Biochemist: The target is octanoyltransferase LipM from Lysinibacillus sphaericus.

Target sequence: MTTWYFLNSGKCSPSFNMALDEALLDWHSEGLIPPVIRFYEWEPATLSIGYFQQAKKDINLDAVREQGLGFVRRPTGGRAVLHEHELTYSVIVTESYPDMPESVTEAYRVLSEGILQGFHNLGMDAYFSVPDTEEKRADLKSPKSAVCFDAPSWYELVVEGKKIAGSAQTRQKGVILQHGAILLDLDQEKLLSVFNFSSEEAKDRMRRKLPEKAVAINSLVDEPVTVEQCVTAFRDGFAKSLQIELKPFTLSEEQLEYVRALEEKKYACDEWNFKK

Starting minibinder: MEVKIEEIRGFLIIEKENANKQGYKGKILFMYDKDDTDLTMDDVKEAFDLTDDELQYVKDFLKQ

Structural biologist: Every structure and change in binding we discuss is a computed prediction, with no laboratory measurement behind it.

Biochemist: What happens in the first trial, with I13M/G23E in the binder?

Structural biologist: Predicted affinity falls, so the starting design remains the incumbent. I13, in strand 2, rests against target V104 and W154, while loop residue G23 only grazes target K173. The variant cannot be placed reliably, so neither mutation can be singled out.

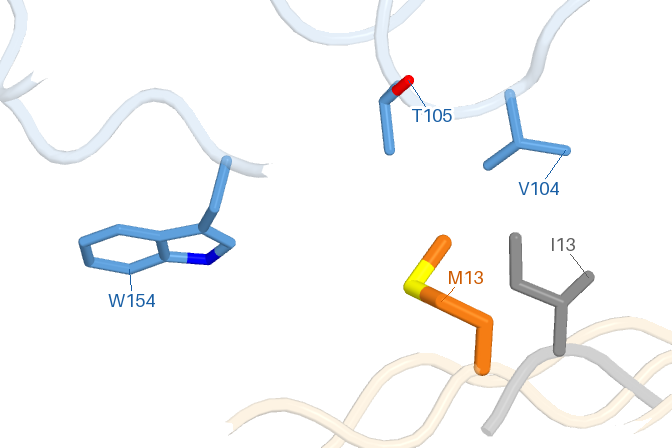
I13M near target V104, T105 and W154, with the old side chain gray, the new one orange and target residues blue. Dashes in these pictures mark polar contacts in a single prediction; the text goes by what most predictions agree on, which may be fewer bonds.

Biochemist: What about K25E/T40D?

Structural biologist: It scores above the start and becomes the incumbent. Position 25, in strand 4, loses its backbone hydrogen bond with target K173, while loop position 40, previously without a stable partner, gains a salt bridge to target K276. The binder also shifts, bringing its R9 to target T105 and E106. The new charge pairs may help, but the two mutations' effects cannot be separated.

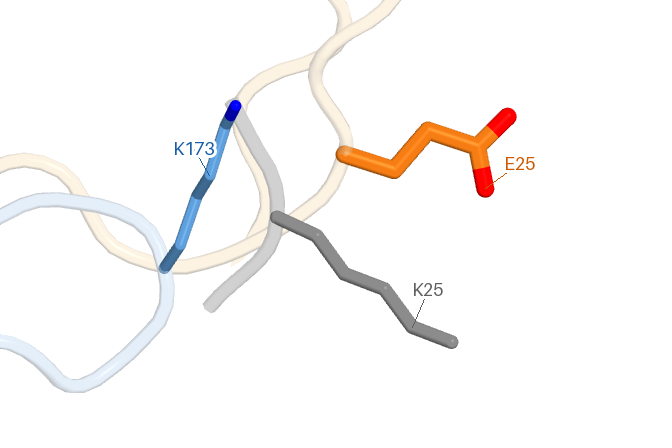
K25E beside target K173.

Biochemist: How does F11T fare on that background?

Structural biologist: It scores below the incumbent. F11, in strand 2, nestles among target T105, Y108, S153 and W154, whereas threonine hardly reaches W154. A small polar side chain probably cannot cover this partly aromatic patch.

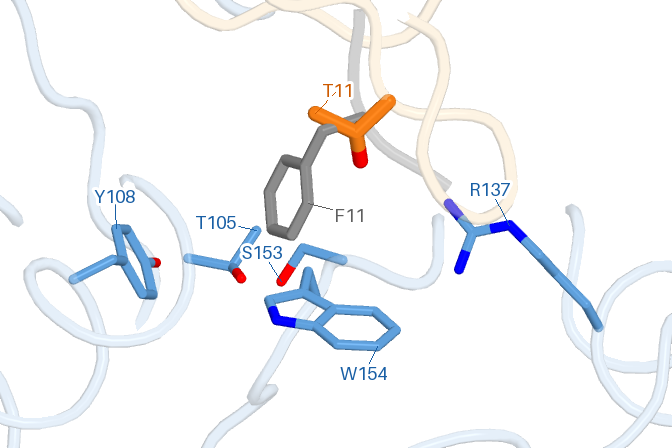
F11T among target T105, Y108, S153 and W154.

Biochemist: And L29E?

Structural biologist: Predicted affinity falls sharply. L29, in strand 5, lies against target V104 and R171, and its backbone hydrogen-bonds to T170 and R171. The variant has no dependable pose, but burying a charge beside V104 plausibly costs more than the nearby arginine repays.

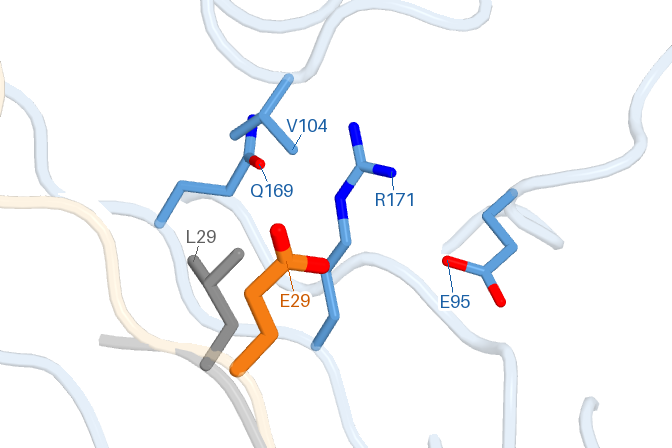
L29E with target E95, V104, Q169 and R171.

Biochemist: What does D33I/E46Q do?

Structural biologist: The pair lowers predicted affinity. D33, in strand 5, hydrogen-bonds to target S153, though near the like charge of E156, and E46, in helix 1, forms a salt bridge with target K275. The mutations remove the groups behind both bonds, but the new pose is too uncertain to show which matters.

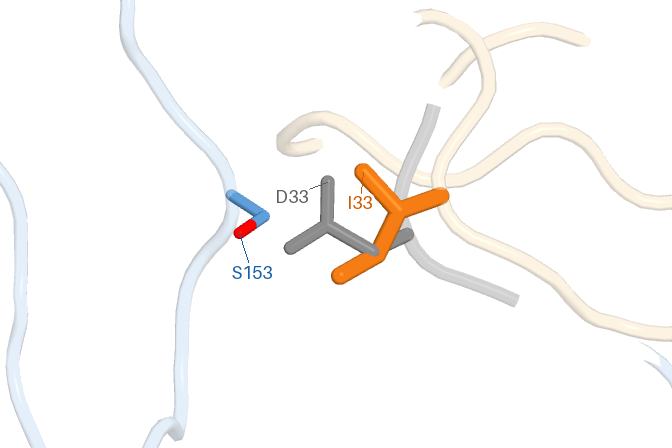
D33I beside target S153.

Biochemist: How does F30L compare?

Structural biologist: It scores below the incumbent. F30, in strand 5, sits against target Y51, F52 and T76. Leucine keeps those partners and adds T170, while binder R9 loses contacts with target T105 and W154. Leucine may fit the aromatic neighbors less well than a ring does, though its contacts alone don't show that.

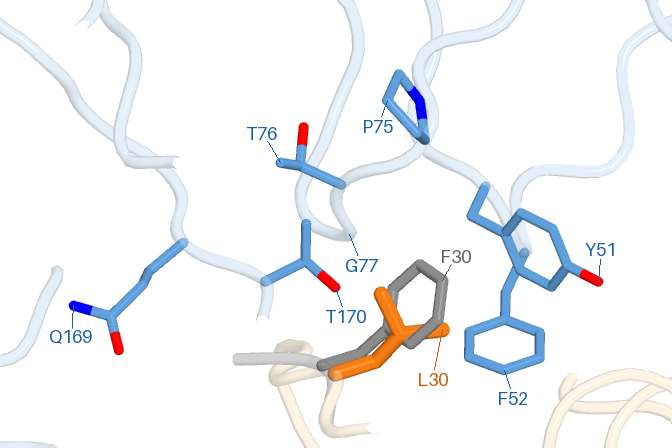
F30L among target Y51, F52, T76 and T170.

Biochemist: What about I13L?

Structural biologist: Predicted affinity falls. Both isomers touch target V104, so the local contact doesn't explain it. Binder R9 again loses contacts, and isoleucine's beta branch may suit the strand better.

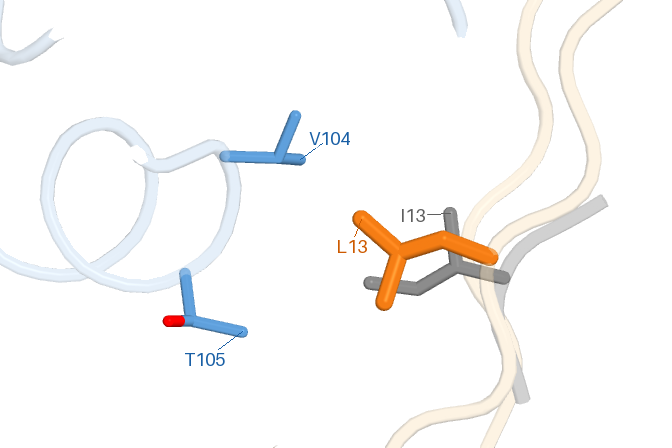
I13L near target V104 and T105.

Biochemist: And D42Q?

Structural biologist: It scores about level with the incumbent and is not kept. Neither residue at this helix 1 position holds a lasting target contact, which may be why the charge matters little.

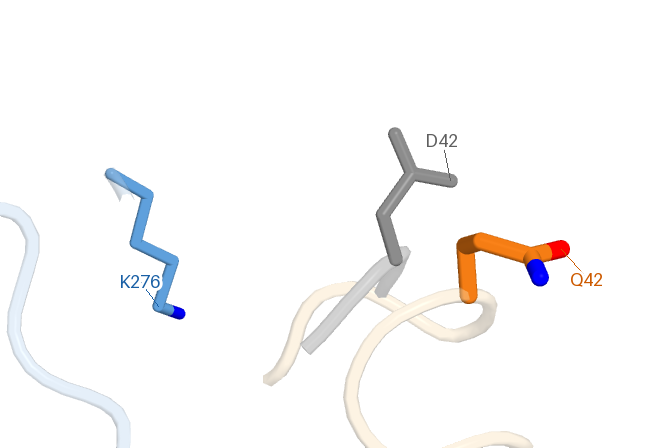
D42Q with target K276.

Biochemist: What comes of Y32F?

Structural biologist: Predicted affinity rises sharply, making this the incumbent. Either ring at this strand 5 position leans on target F52, so the contacts don't account for the gain. The only chemical difference is the hydroxyl, which may have been shielded from water without a good hydrogen-bond partner.

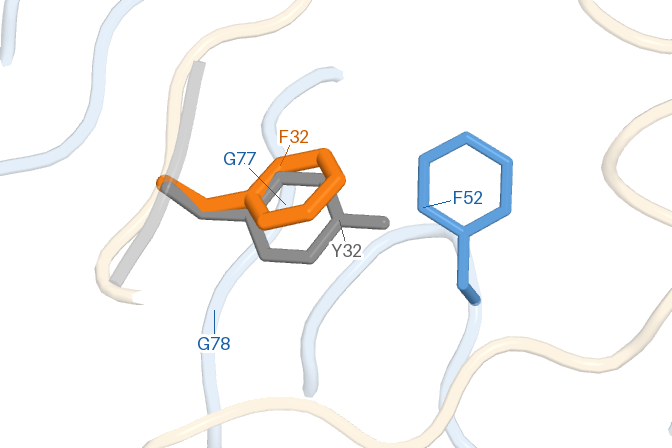
Y32F beside target F52, G77 and G78.

Biochemist: How does F32H/D35W do?

Structural biologist: It scores far below the incumbent. Histidine still meets target F52, and loop position 35 goes from brushing target R79 to bonding with it through the binder's backbone. A cost for polarity at 32 would fit the tyrosine result, but replacing an acid with bulky tryptophan near an arginine could also be responsible.

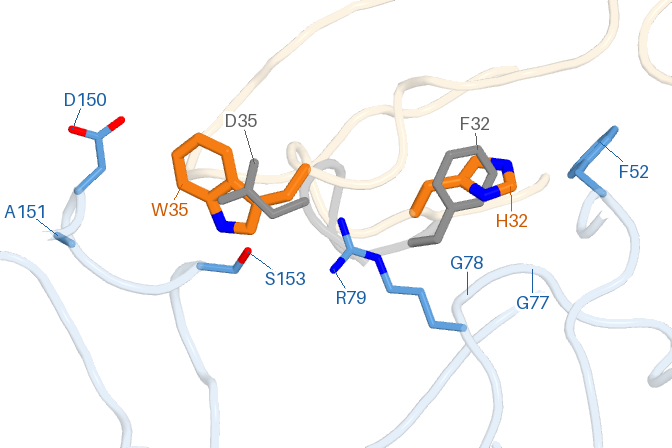
F32H/D35W with target F52, G77, G78 and R79.

Biochemist: What about L29P?

Structural biologist: Predicted affinity falls steeply, and no reliable pose emerges. Proline lacks the amide hydrogen and distorts strands, so it probably disrupts L29's backbone bonds to target T170 and R171. Like glutamate, it also gives up leucine's fit against target V104.

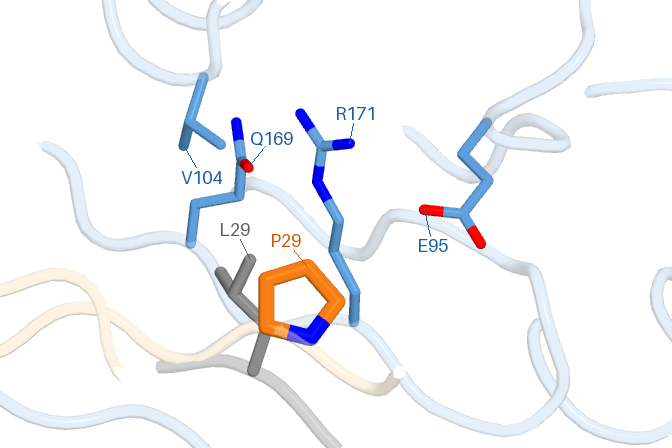
L29P laid onto the earlier design's pose, near target E95, V104, Q169 and R171.

Biochemist: And F30W/D38E?

Structural biologist: Predicted affinity is essentially unchanged, so the incumbent stays. Tryptophan retains target Y51, F52, T76 and T170 and adds a hydrogen bond to the backbone of P75. Loop position 38 trades a glancing touch on target F52 for a salt bridge with K57. A larger ring seems tolerated at 30, although the mutations could offset each other.

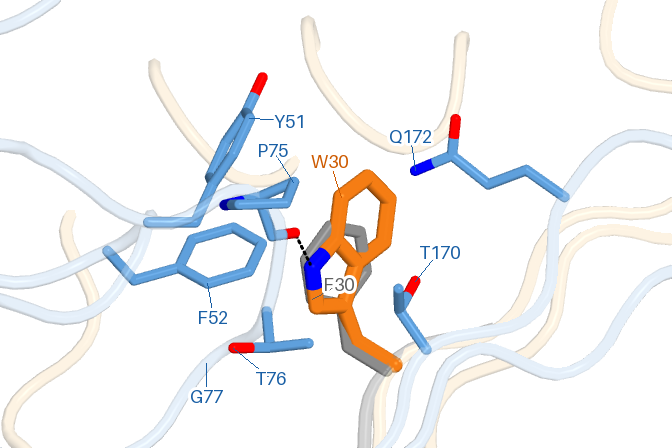
F30W among target Y51, F52, P75, T76 and T170.

Biochemist: What does D33Y give?

Structural biologist: It scores below the incumbent. Aspartate's hydrogen bond to target S153 gives way to contact with G78 and a hydrogen bond to the S167 backbone, while binder R9 loses its hold on target T105. The site may prefer a small acid, though contacts elsewhere change too.

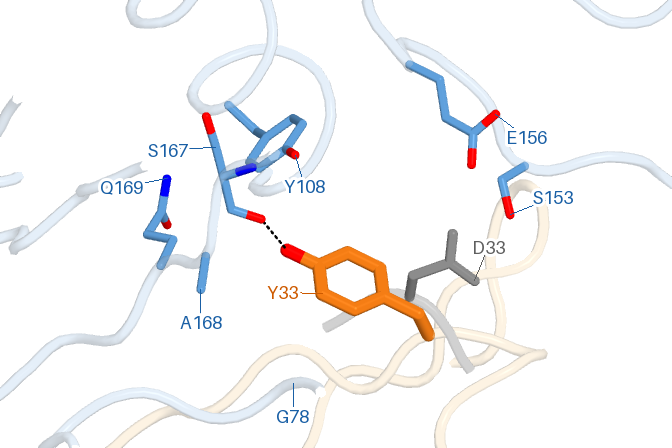
D33Y near target G78, S153 and S167.

Biochemist: How about E46F?

Structural biologist: Predicted affinity falls. E46 has no persistent target partner in this incumbent, and phenylalanine merely skims target Y51. The ring probably stays largely exposed, where glutamate is better suited.

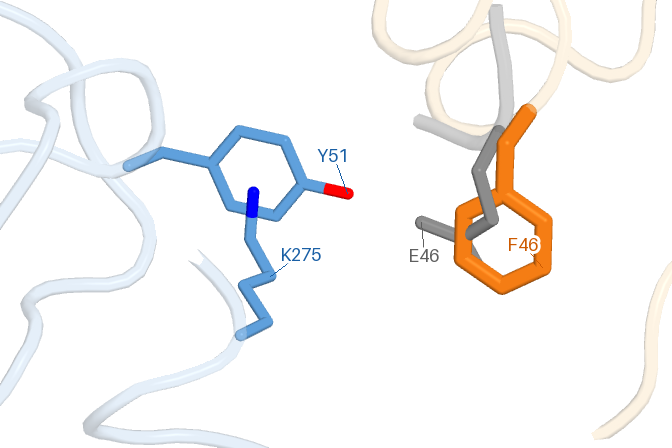
E46F with target Y51 and K275.

Biochemist: And D43L?

Structural biologist: It scores above the incumbent and replaces it. D43, in helix 1, touches target F52 and K276, and leucine extends that to Y51 and K275. A nonpolar side chain probably suits these rings and the lysines' hydrocarbon stems. Binder F32 also reaches target G78, and binder D33 pairs with target K163, although binder R9 lets go of target T105 and E106.

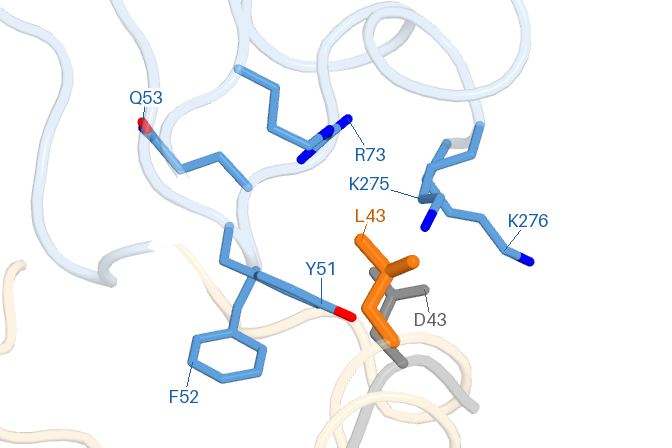
D43L among target Y51, F52, K275 and K276.

Biochemist: What happens with R9S/F30I?

Structural biologist: There is a large fall in predicted affinity. Loop residue R9 lies against target W154, which serine only brushes. Isoleucine at 30 keeps target F52 but loses Y51, T76 and T170. That lost packing is a plausible cause, but this trial doesn't isolate it.

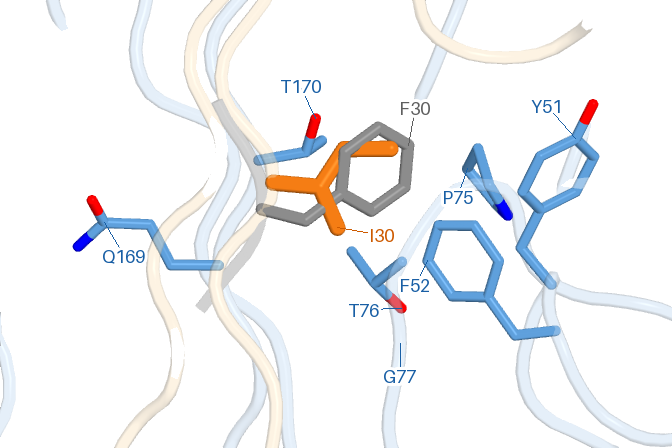
F30I with target Y51, F52, T76 and T170.

Biochemist: What about R9G alone?

Structural biologist: It scores about the same and is not carried forward. Glycine gives up most of the contact with target W154, so the arginine appears dispensable here. That points toward F30I in the previous trial, and cautions against blaming earlier falls on lost R9 contacts.

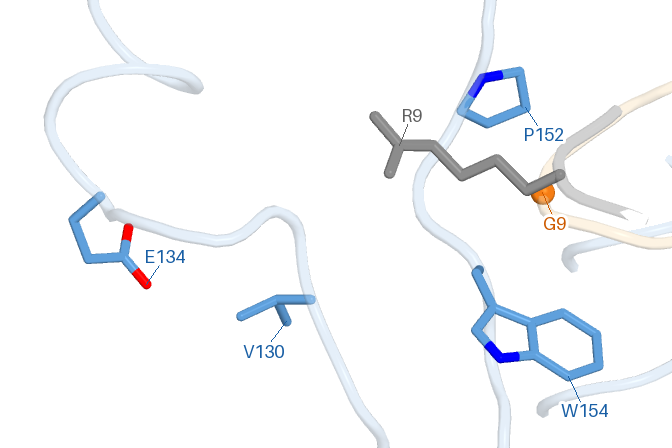
R9G near target V130, E134, P152 and W154.

Biochemist: How does M31F/L43D fare?

Structural biologist: It scores far below the incumbent. At 31, in strand 5, phenylalanine keeps methionine's contacts with target V104, T105 and Y108 and the backbone bond to Q169. Aspartate at 43 forms a salt bridge with target K276 but loses Y51 and K275, and the binder shifts. Undoing D43L probably contributes, and the rigid ring at 31 may add to the cost.

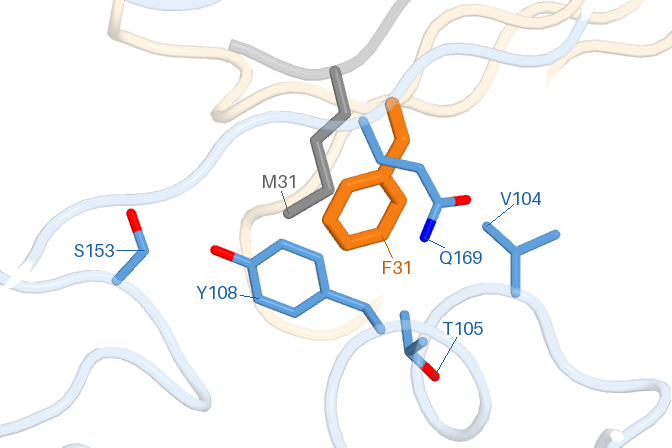
M31F among target V104, T105, Y108 and Q169.

Biochemist: Which design is best overall?

Structural biologist: The one carrying K25E/Y32F/T40D/D43L, which scores far above the start and has a confidently predicted interface.

Final sequence: MEVKIEEIRGFLIIEKENANKQGYEGKILFMFDKDDTDLDMDLVKEAFDLTDDELQYVKDFLKQ

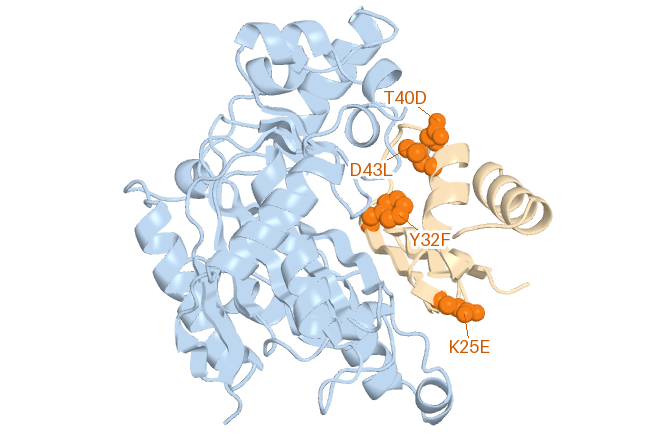
The whole final complex, with the target pale blue, the binder pale orange and side chains that differ from the start as orange spheres.

Biochemist: So what does this target want from a binder?

Structural biologist: The predictions favor a strand whose backbone pairs with target Q169 and R171 through binder M31 and L29, flanked by two nonpolar patches. In one, binder F11, I13, L29 and M31 cover target V104, Y108 and W154. In the other, around target Y51 and F52, the binder does best with an aromatic ring at 30, phenylalanine at 32 and leucine at 43.

At the rim, modelled binder acids meet target bases, as D33 does with R79 and K163, and E46 with K275. Extra salt bridges don't reliably raise predicted affinity, however, and binder positions 9 and 42 each tolerate losing their charge.

The predictions argue against glutamate or proline at binder position 29, threonine at 11, leucine at 13, aliphatic residues at 30, polar rings at 32, aspartate at 43, and aromatic replacements for the acids at 33 and 46.